Researcher: The target is a Sel1 repeat family protein from Rhodospirillales, with this sequence: MGSTLAANFNMGLDAAKKGDYAGALLQWVPLAEQGDTTAQINLGVMYEDGKGVPKNYQTAVKWYKLAAEQGDQRAQINLGLMYAKGKGVKSDNISAHMWWSVAAVNGDEDASSNIAIITKQMRAEDIRKAQKLAHECILRRYKGC

The starting design is a 75-residue minibinder: MTEEDRRDNETLRKAVKHLKRMKKRFGKKAKKSIKREGKLTPDLQIELLLVKVFAAAIKQNYEQMMEKRRRRAAQ

Structure prediction before any mutation:
């Protein structure tokens, strides 16, 4: 991230802190389209919560997925939550476990805690499938998972 | 003109320029989608939503700026 891109992101953050979500969008939409994962996650949160935009879970999932496919662990955790709760996607514990397993590969405690919880609701066969899908996702460098 | 006003004007200028690019990209994809599929694909419907959201954000930002400048002038 260049210094100009970091400055633009911070202007959006400053606007959002004041409740100026239109101002945040002016800064974050171009950054998100350029691949900035923090901007993509922030757009996802805005759509999930209906802040500055009408609430839209399907659109939130799309933004989280773009960031998750770039390896952003925060987005991988949020995407897993959307699958666990069936928000903008059909509820799917295998996909939730898979994304949290991907996020947990470097010891992320939030991802590990989520896995522990959802595992209690899953059949052993489905846990094994989620683990296999997570491994394949990592091999594909998070693309198409 | 204050420094804040100059920054705000530059932000809007950049946003309008970006909106024009978004509309151009969307228009090209939409034309192809309609030709091949007879309709906008689901992914393009989401892209159209982003164009509309960004345009609305520009309008709202402009209105907020002008209201702020009116209130300052009235003090």
């Amino acid at each position: 991230m260049g210094s100009t891109l970091a400055a633009n992101f911070n202007m959006g953050l400053d606007a959002a802190k004041k409740g100026d979500y239109a101002g945040a969008l002016l800064q974050w939409v171009p950054l998100a389209e350029q691949g900035d994962t923090t901007a993509q996650i922030n757009l996802g949160v805005m759509y999930e919560d209906g802040k500055g935009v009408p609430k839209n879970y399907q659109t939130a999932v799309k933004w989280y997925k773009l960031a998750a496919e770039q390896g952003d662990q925060r987005a991988q955790i949020n995407l897993g939550l959307m699958y666990a709760k069936g928000k903008g996607v059909k509820s799917d514990n295998i996909s939730a476990h898979m994304w949290w397993s991907v996020a947990a590969v470097n010891g992320d405690e939030d991802a590990s805690s989520n896995i522990a919880i959802i595992t209690k609701q899953m059949r052993a066969e489905d846990i094994r499938k989620a683990q296999k899908l997570a491994h394949e996702c990592i091999l594909r460098r998070y693309k198409g998972c | 003109m204050t420094e804040e006003d100059r920054r705000d004007n530059e932000t809007l200028r950049k946003a309008v320029k970006h909106l024009k690019r978004m509309k151009k990209r969307f228009g090209k994809k939409a034309k192809k989608s309609i030709k091949r599929e007879g309709k906008l694909t689901p992914d393009l419907q989401i892209e159209l939503l982003l164009v509309k959201v960004f345009a609305a954000a520009i309008k709202q930002n402009y209105e907020q700026m002008m209201e702020k400048r009116r209130r300052r002038a009235a003090q």

How does it sit on the target?

Modeller: It uses two helices. On binder helix 1, Arg7 touches target Met11, Ala15 rests on target Leu26, and His18, Met22 and Arg25 gather around target Glu33. On helix 2, Leu50, Val53, Phe54 and Ala57 cover a nonpolar surface that includes target Leu25, Leu26, Val29 and Trp63, while binder Asp43 pairs with target Lys62. All structures and outcomes here are computed rather than measured, so real binding may differ.

Researcher: Which direction does the predicted affinity move with Pro42Glu in the binder?

Modeller: Upward, and this design becomes the template, the one we build on. Neither residue makes a stable target contact from this spot in helix 2, and binder Met22 loses its contact with target Val29, so the contacts don't explain the gain. Removing proline may let the helix adopt a more suitable shape.

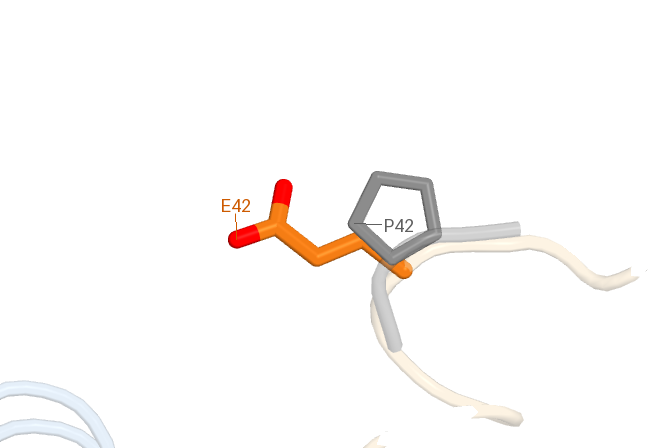
Pro42Glu, with the old side chain gray and the new one orange; target residues, blue in close-ups, are too distant to appear here. Only one of the repeated predictions is pictured each time, with dashes for its possible hydrogen bonds; some don't hold up in repeat predictions, and the text doesn't count them.

Researcher: Does His18Arg help or hurt?

Modeller: It hurts predicted binding badly. In helix 1, His18 lies against target Pro30 and hydrogen-bonds to target Glu33. With arginine, the binder cannot be placed reliably, so there are no new contacts to interpret. A positive charge looks attractive beside glutamate, but a long, flexible chain may be a poor substitute for the compact ring.

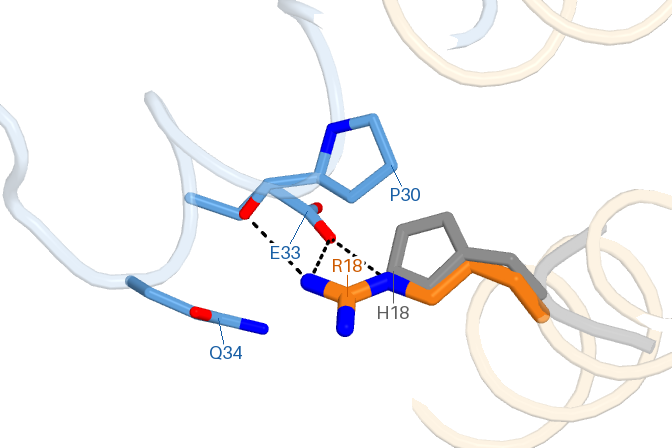
His18Arg with target Pro30, Glu33 and Gln34.

Researcher: Relative to the template, would Asn61Tyr be expected to raise or lower binding?

Modeller: Raise it, most likely, and the substitution is kept. Asn61 in helix 2 touches target Leu26; tyrosine retains that contact and also reaches target Gly23. Glycine has no side chain, which plausibly leaves room for a broad ring to lie against the target helix. Binder Gln64 also gains a hydrogen bond to target Asp20.

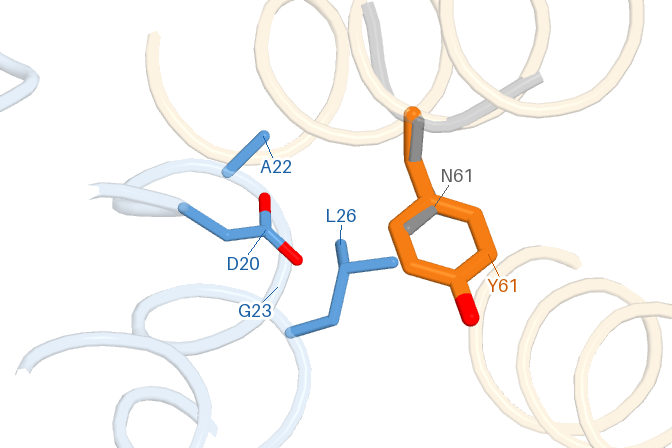
Asn61Tyr with target Asp20, Ala22, Gly23 and Leu26.

Researcher: Is the Ala15Val design a stronger binder than the template?

Modeller: No, it is predicted to be far weaker. Valine still meets target Leu26 from helix 1, and binder Met22 regains target Val29. However, binder Tyr61 loses target Gly23, and binder Gln64 loses its bond to target Asp20. The branched side chain may act as a wedge, disturbing contacts on the other helix.

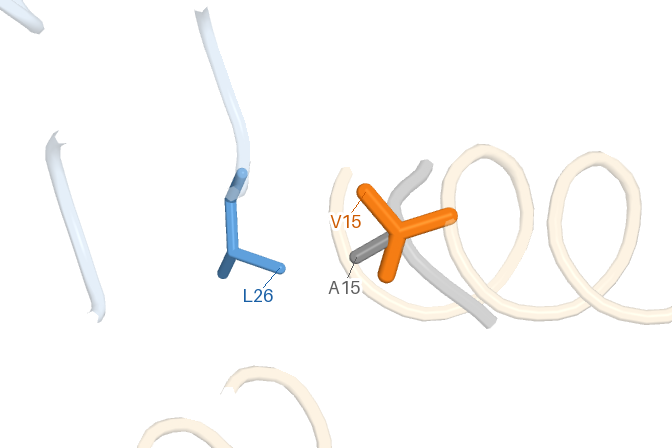
Ala15Val with target Leu26.

Researcher: True or false: relative to the template, His18Leu would favor binding.

Modeller: False; it is expected to disfavor binding strongly. Leucine touches target Val29 and Pro30, and binder Met22 and Ile58 gain nonpolar contacts. But the hydrogen bond to target Glu33 disappears, binder Met22 and Leu50 lose touch with that glutamate, and binder Gln64 releases target Asp20. Taken with the arginine result, this suggests the site needs histidine's combination of shape and hydrogen bonding.

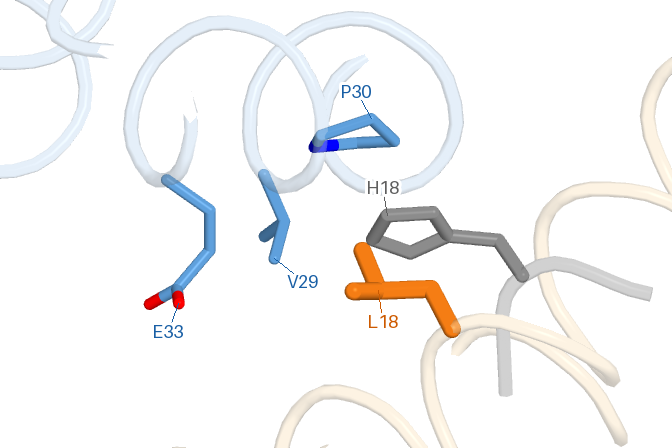
His18Leu with target Val29, Pro30 and Glu33.

Researcher: Which way does affinity move with Met22Glu?

Modeller: Sharply downward, in the prediction. Met22 in helix 1 lies against target Glu33, and glutamate puts a second negative charge in the same place. Repulsion is the likely cause. The salt bridge from binder Arg25 to target Glu33 is also lost, as is the contact between binder Val53 and the target's own Val53.

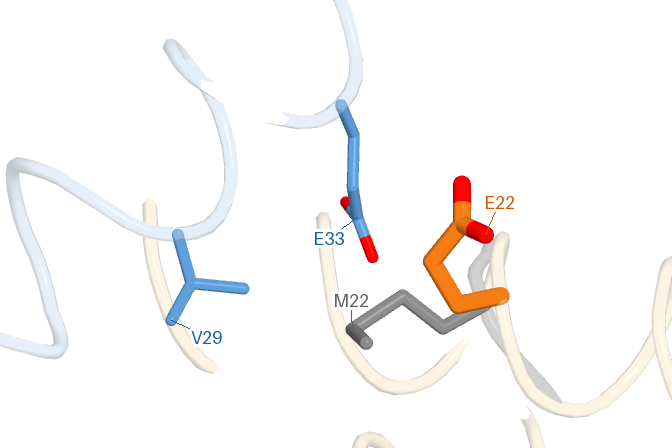
Met22Glu with target Val29 and Glu33.

Researcher: Does Ala15Met help or hurt?

Modeller: It hurts modelled binding severely. Alanine fits against target Leu26, whereas the methionine design yields no dependable arrangement of the complex. Since both a branched and a flexible replacement fare poorly, I infer that space here is tight.

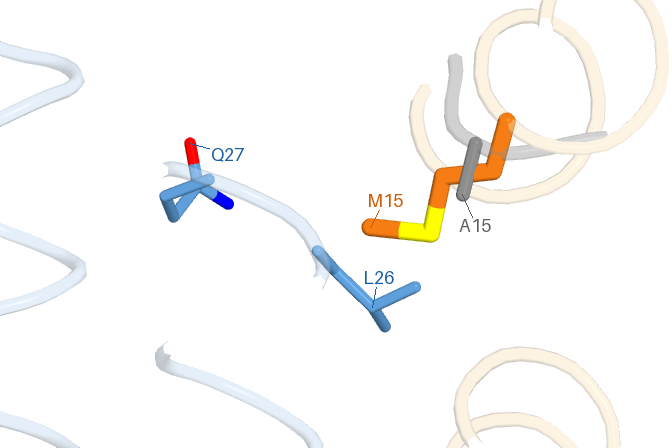
Ala15Met with target Leu26 and Gln27.

Researcher: Would Arg25Leu be expected to raise or lower binding?

Modeller: Neither; it would likely leave binding about unchanged, so the template keeps arginine. Arg25 in helix 1 forms a salt bridge with target Glu33, while leucine has no lasting target contact. The bridge apparently adds little, perhaps because pairing the charges barely repays their lost interactions with water.

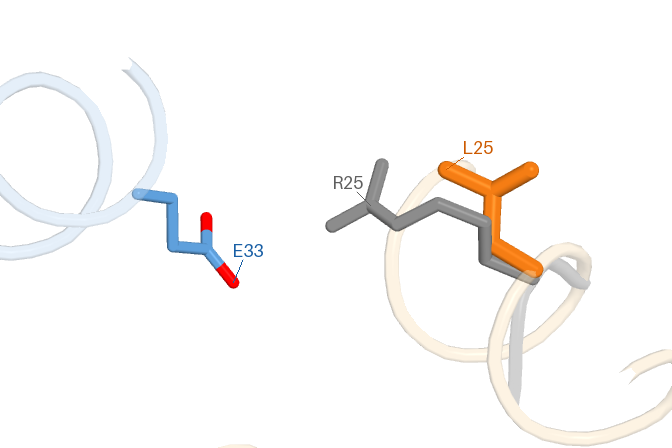
Arg25Leu with target Glu33.

Researcher: Is the Val53Trp design a stronger binder than the template?

Modeller: No, it is computed to be much weaker. Binder Val53, in helix 2, nestles against target Leu25 and Val53. Tryptophan keeps target Val53 and reaches Pro54 in the same loop, but gives up Leu25. Binder Met22 and Leu50 also lose target Glu33. The large ring probably cannot fit where valine does and shifts the binder.

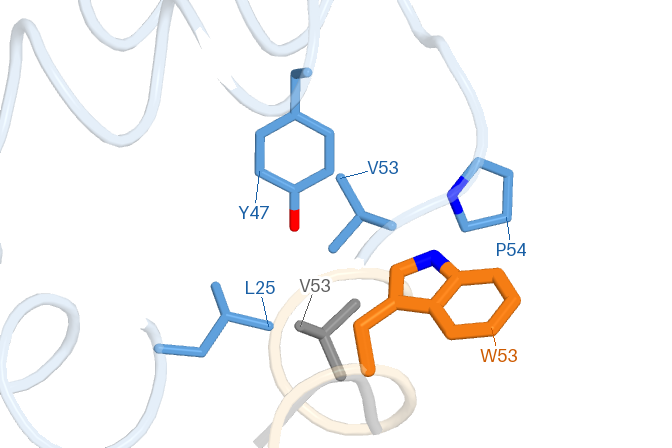
Val53Trp with target Leu25, Tyr47, Val53 and Pro54.

Researcher: True or false: Arg25His would favor binding.

Modeller: False; predicted binding is essentially unaffected, and the template stands. Histidine, like leucine, drops the salt bridge to target Glu33 and forms nothing consistent in its place. This also suggests that losing the bridge is not the main trouble with Met22Glu.

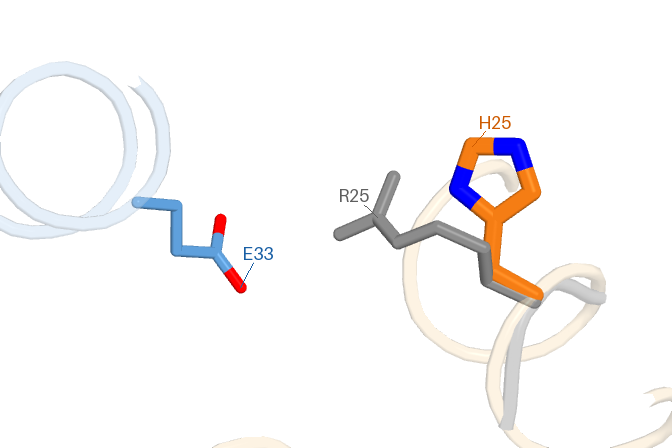
Arg25His with target Glu33.

Researcher: Which direction does affinity move with Glu42Arg?

Modeller: Nowhere; the prediction stays about level, and Glu42 remains. The glutamate only grazes target Lys62, and arginine finds no regular partner. Tolerance of a reversed charge suggests that the earlier gain at this position comes from removing proline.

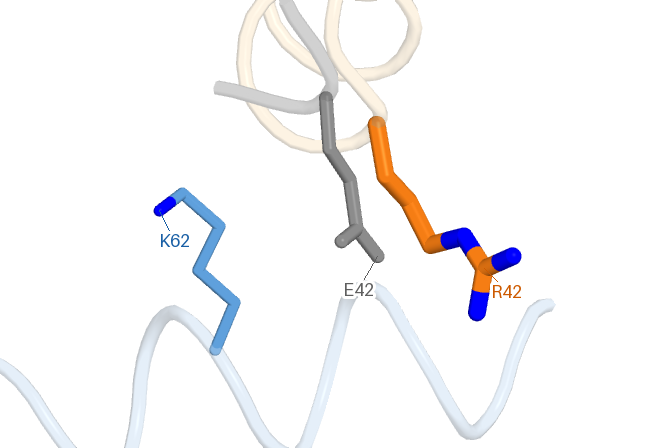
Glu42Arg with target Lys62.

Researcher: Does Leu50Glu help or hurt?

Modeller: It helps predicted binding, and this design becomes the template. Leu50 in helix 2 contacts target Val29, Glu33 and Trp63. Glutamate instead lies against target Thr59 and Trp63, forms a salt bridge with target Lys62 and hydrogen-bonds to Trp63. A charge probably suits this site because both a positive partner and a hydrogen-bond donor are within reach.

The neighbors adjust too. Binder Ile46 trades target Lys62 for Gln58 and Thr59, binder Leu49 picks up target Asn56, and binder Met22 leaves target Glu33.

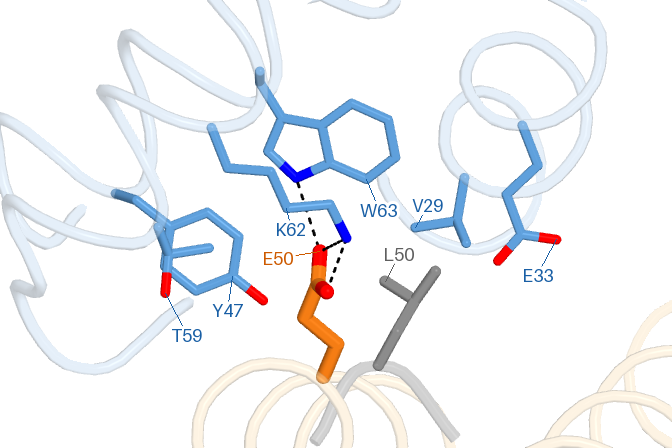
Leu50Glu with target Val29, Glu33, Tyr47, Thr59, Lys62 and Trp63.

Researcher: Relative to this template, would Thr11Ile be expected to raise or lower binding?

Modeller: Neither, most likely, and it is not carried forward. Thr11 in helix 1 touches target Leu26. Isoleucine keeps that contact and adds target Met11, but the extra nonpolar contact seems to count for little.

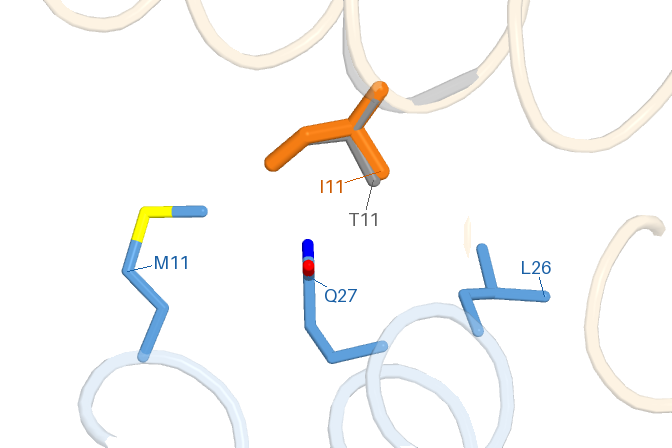
Thr11Ile with target Met11, Leu26 and Gln27.

Researcher: Is the Arg7Phe design a stronger binder than the template?

Modeller: No, it is predicted to be about equivalent, so Arg7 stays. Both side chains lean on target Met11 from helix 1. An aromatic ring apparently offers that methionine no more than arginine does.

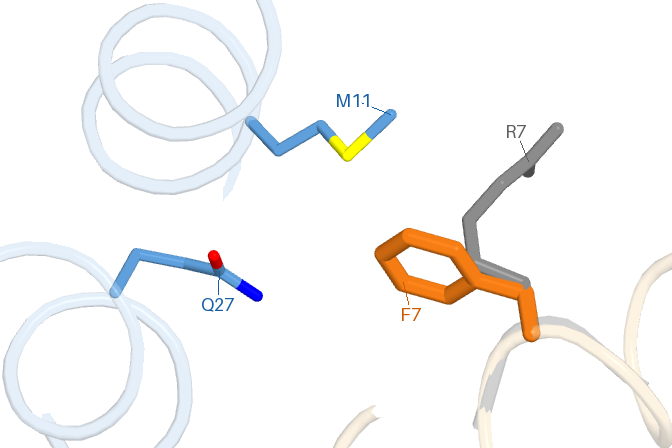
Arg7Phe with target Met11 and Gln27.

Researcher: True or false: with Glu50 now in the template, Ala15Val would favor binding.

Modeller: False; it is still expected to disfavor binding, plainly though less severely than before. Valine keeps target Leu26, which binder Ala57 now touches and binder Thr11 loses. Once again, binder Tyr61 and Gln64 lose target Gly23 and Asp20, respectively. The same losses on two templates support the idea that bulk here unsettles that stretch of helix 2.

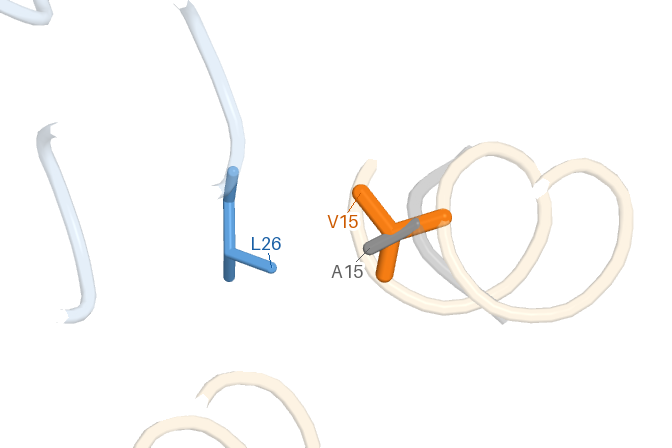
Ala15Val in the Glu50 template, with target Leu26.

Researcher: Which way does affinity move with Arg7Leu?

Modeller: It stays put, as modelled, and so does the template. Arginine touches target Met11, while leucine has no persistent contact with the target. That interaction therefore looks dispensable.

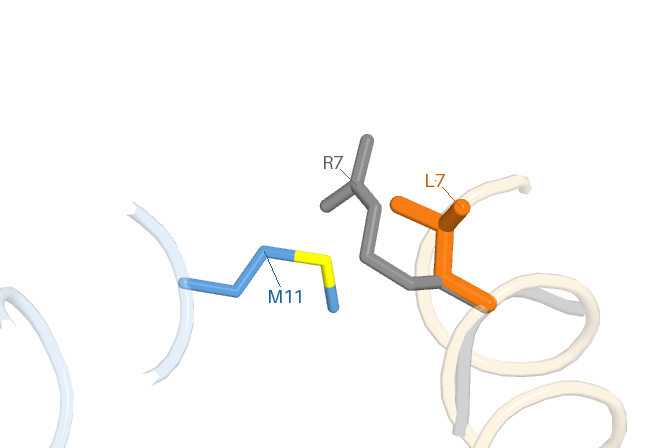
Arg7Leu with target Met11.

Researcher: Does Phe54Tyr help or hurt?

Modeller: Neither, by the prediction, so phenylalanine is retained. Phe54 in helix 2 covers target Leu26, Val29 and Pro30. Tyrosine keeps the first two and hydrogen-bonds to the backbone of Leu26, but loses Pro30. The new bond may just offset the lost packing and the cost of taking a hydroxyl out of water.

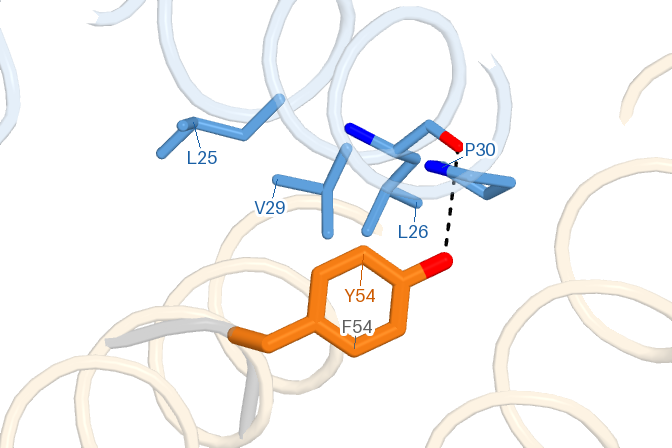
Phe54Tyr with target Leu25, Leu26, Val29 and Pro30.

Researcher: Which design comes out best overall?

Modeller: The one carrying Pro42Glu+Leu50Glu+Asn61Tyr. It is predicted to bind far better than the starting design, and its interface is modelled with confidence. Its sequence is: MTEEDRRDNETLRKAVKHLKRMKKRFGKKAKKSIKREGKLTEDLQIELLEVKVFAAAIKQYYEQMMEKRRRRAAQ

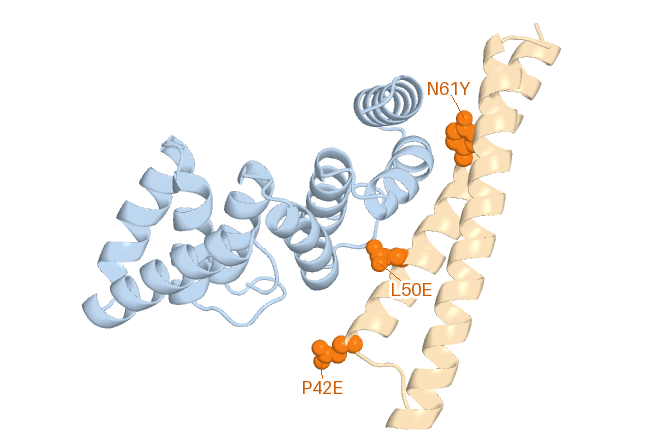
The whole final complex, with the target pale blue, the binder pale orange and the side chains from Pro42Glu+Leu50Glu+Asn61Tyr as orange spheres.

Researcher: So what does this target want from a binder?

Modeller: The predictions favor a close fit over target Leu25, Leu26, Val29 and Pro30. On the binder, that means a small alanine at 15, a compact valine at 53 and an aromatic ring at 54, where phenylalanine and tyrosine do about equally well. Tyrosine at binder position 61 extends the coverage to target Gly23.

Around that patch, they favor well-matched polar partners: binder His18 for target Glu33, and binder Glu50 for target Lys62 and Trp63. Binder position 42 takes either glutamate or arginine in preference to proline. Binder positions 7, 11 and 25 tolerate the substitutions tried, with no predicted gain.

They argue against extra bulk at binder positions 15 and 53, against swapping His18 for arginine or leucine, and against a negative charge at binder position 22, where it faces target Glu33.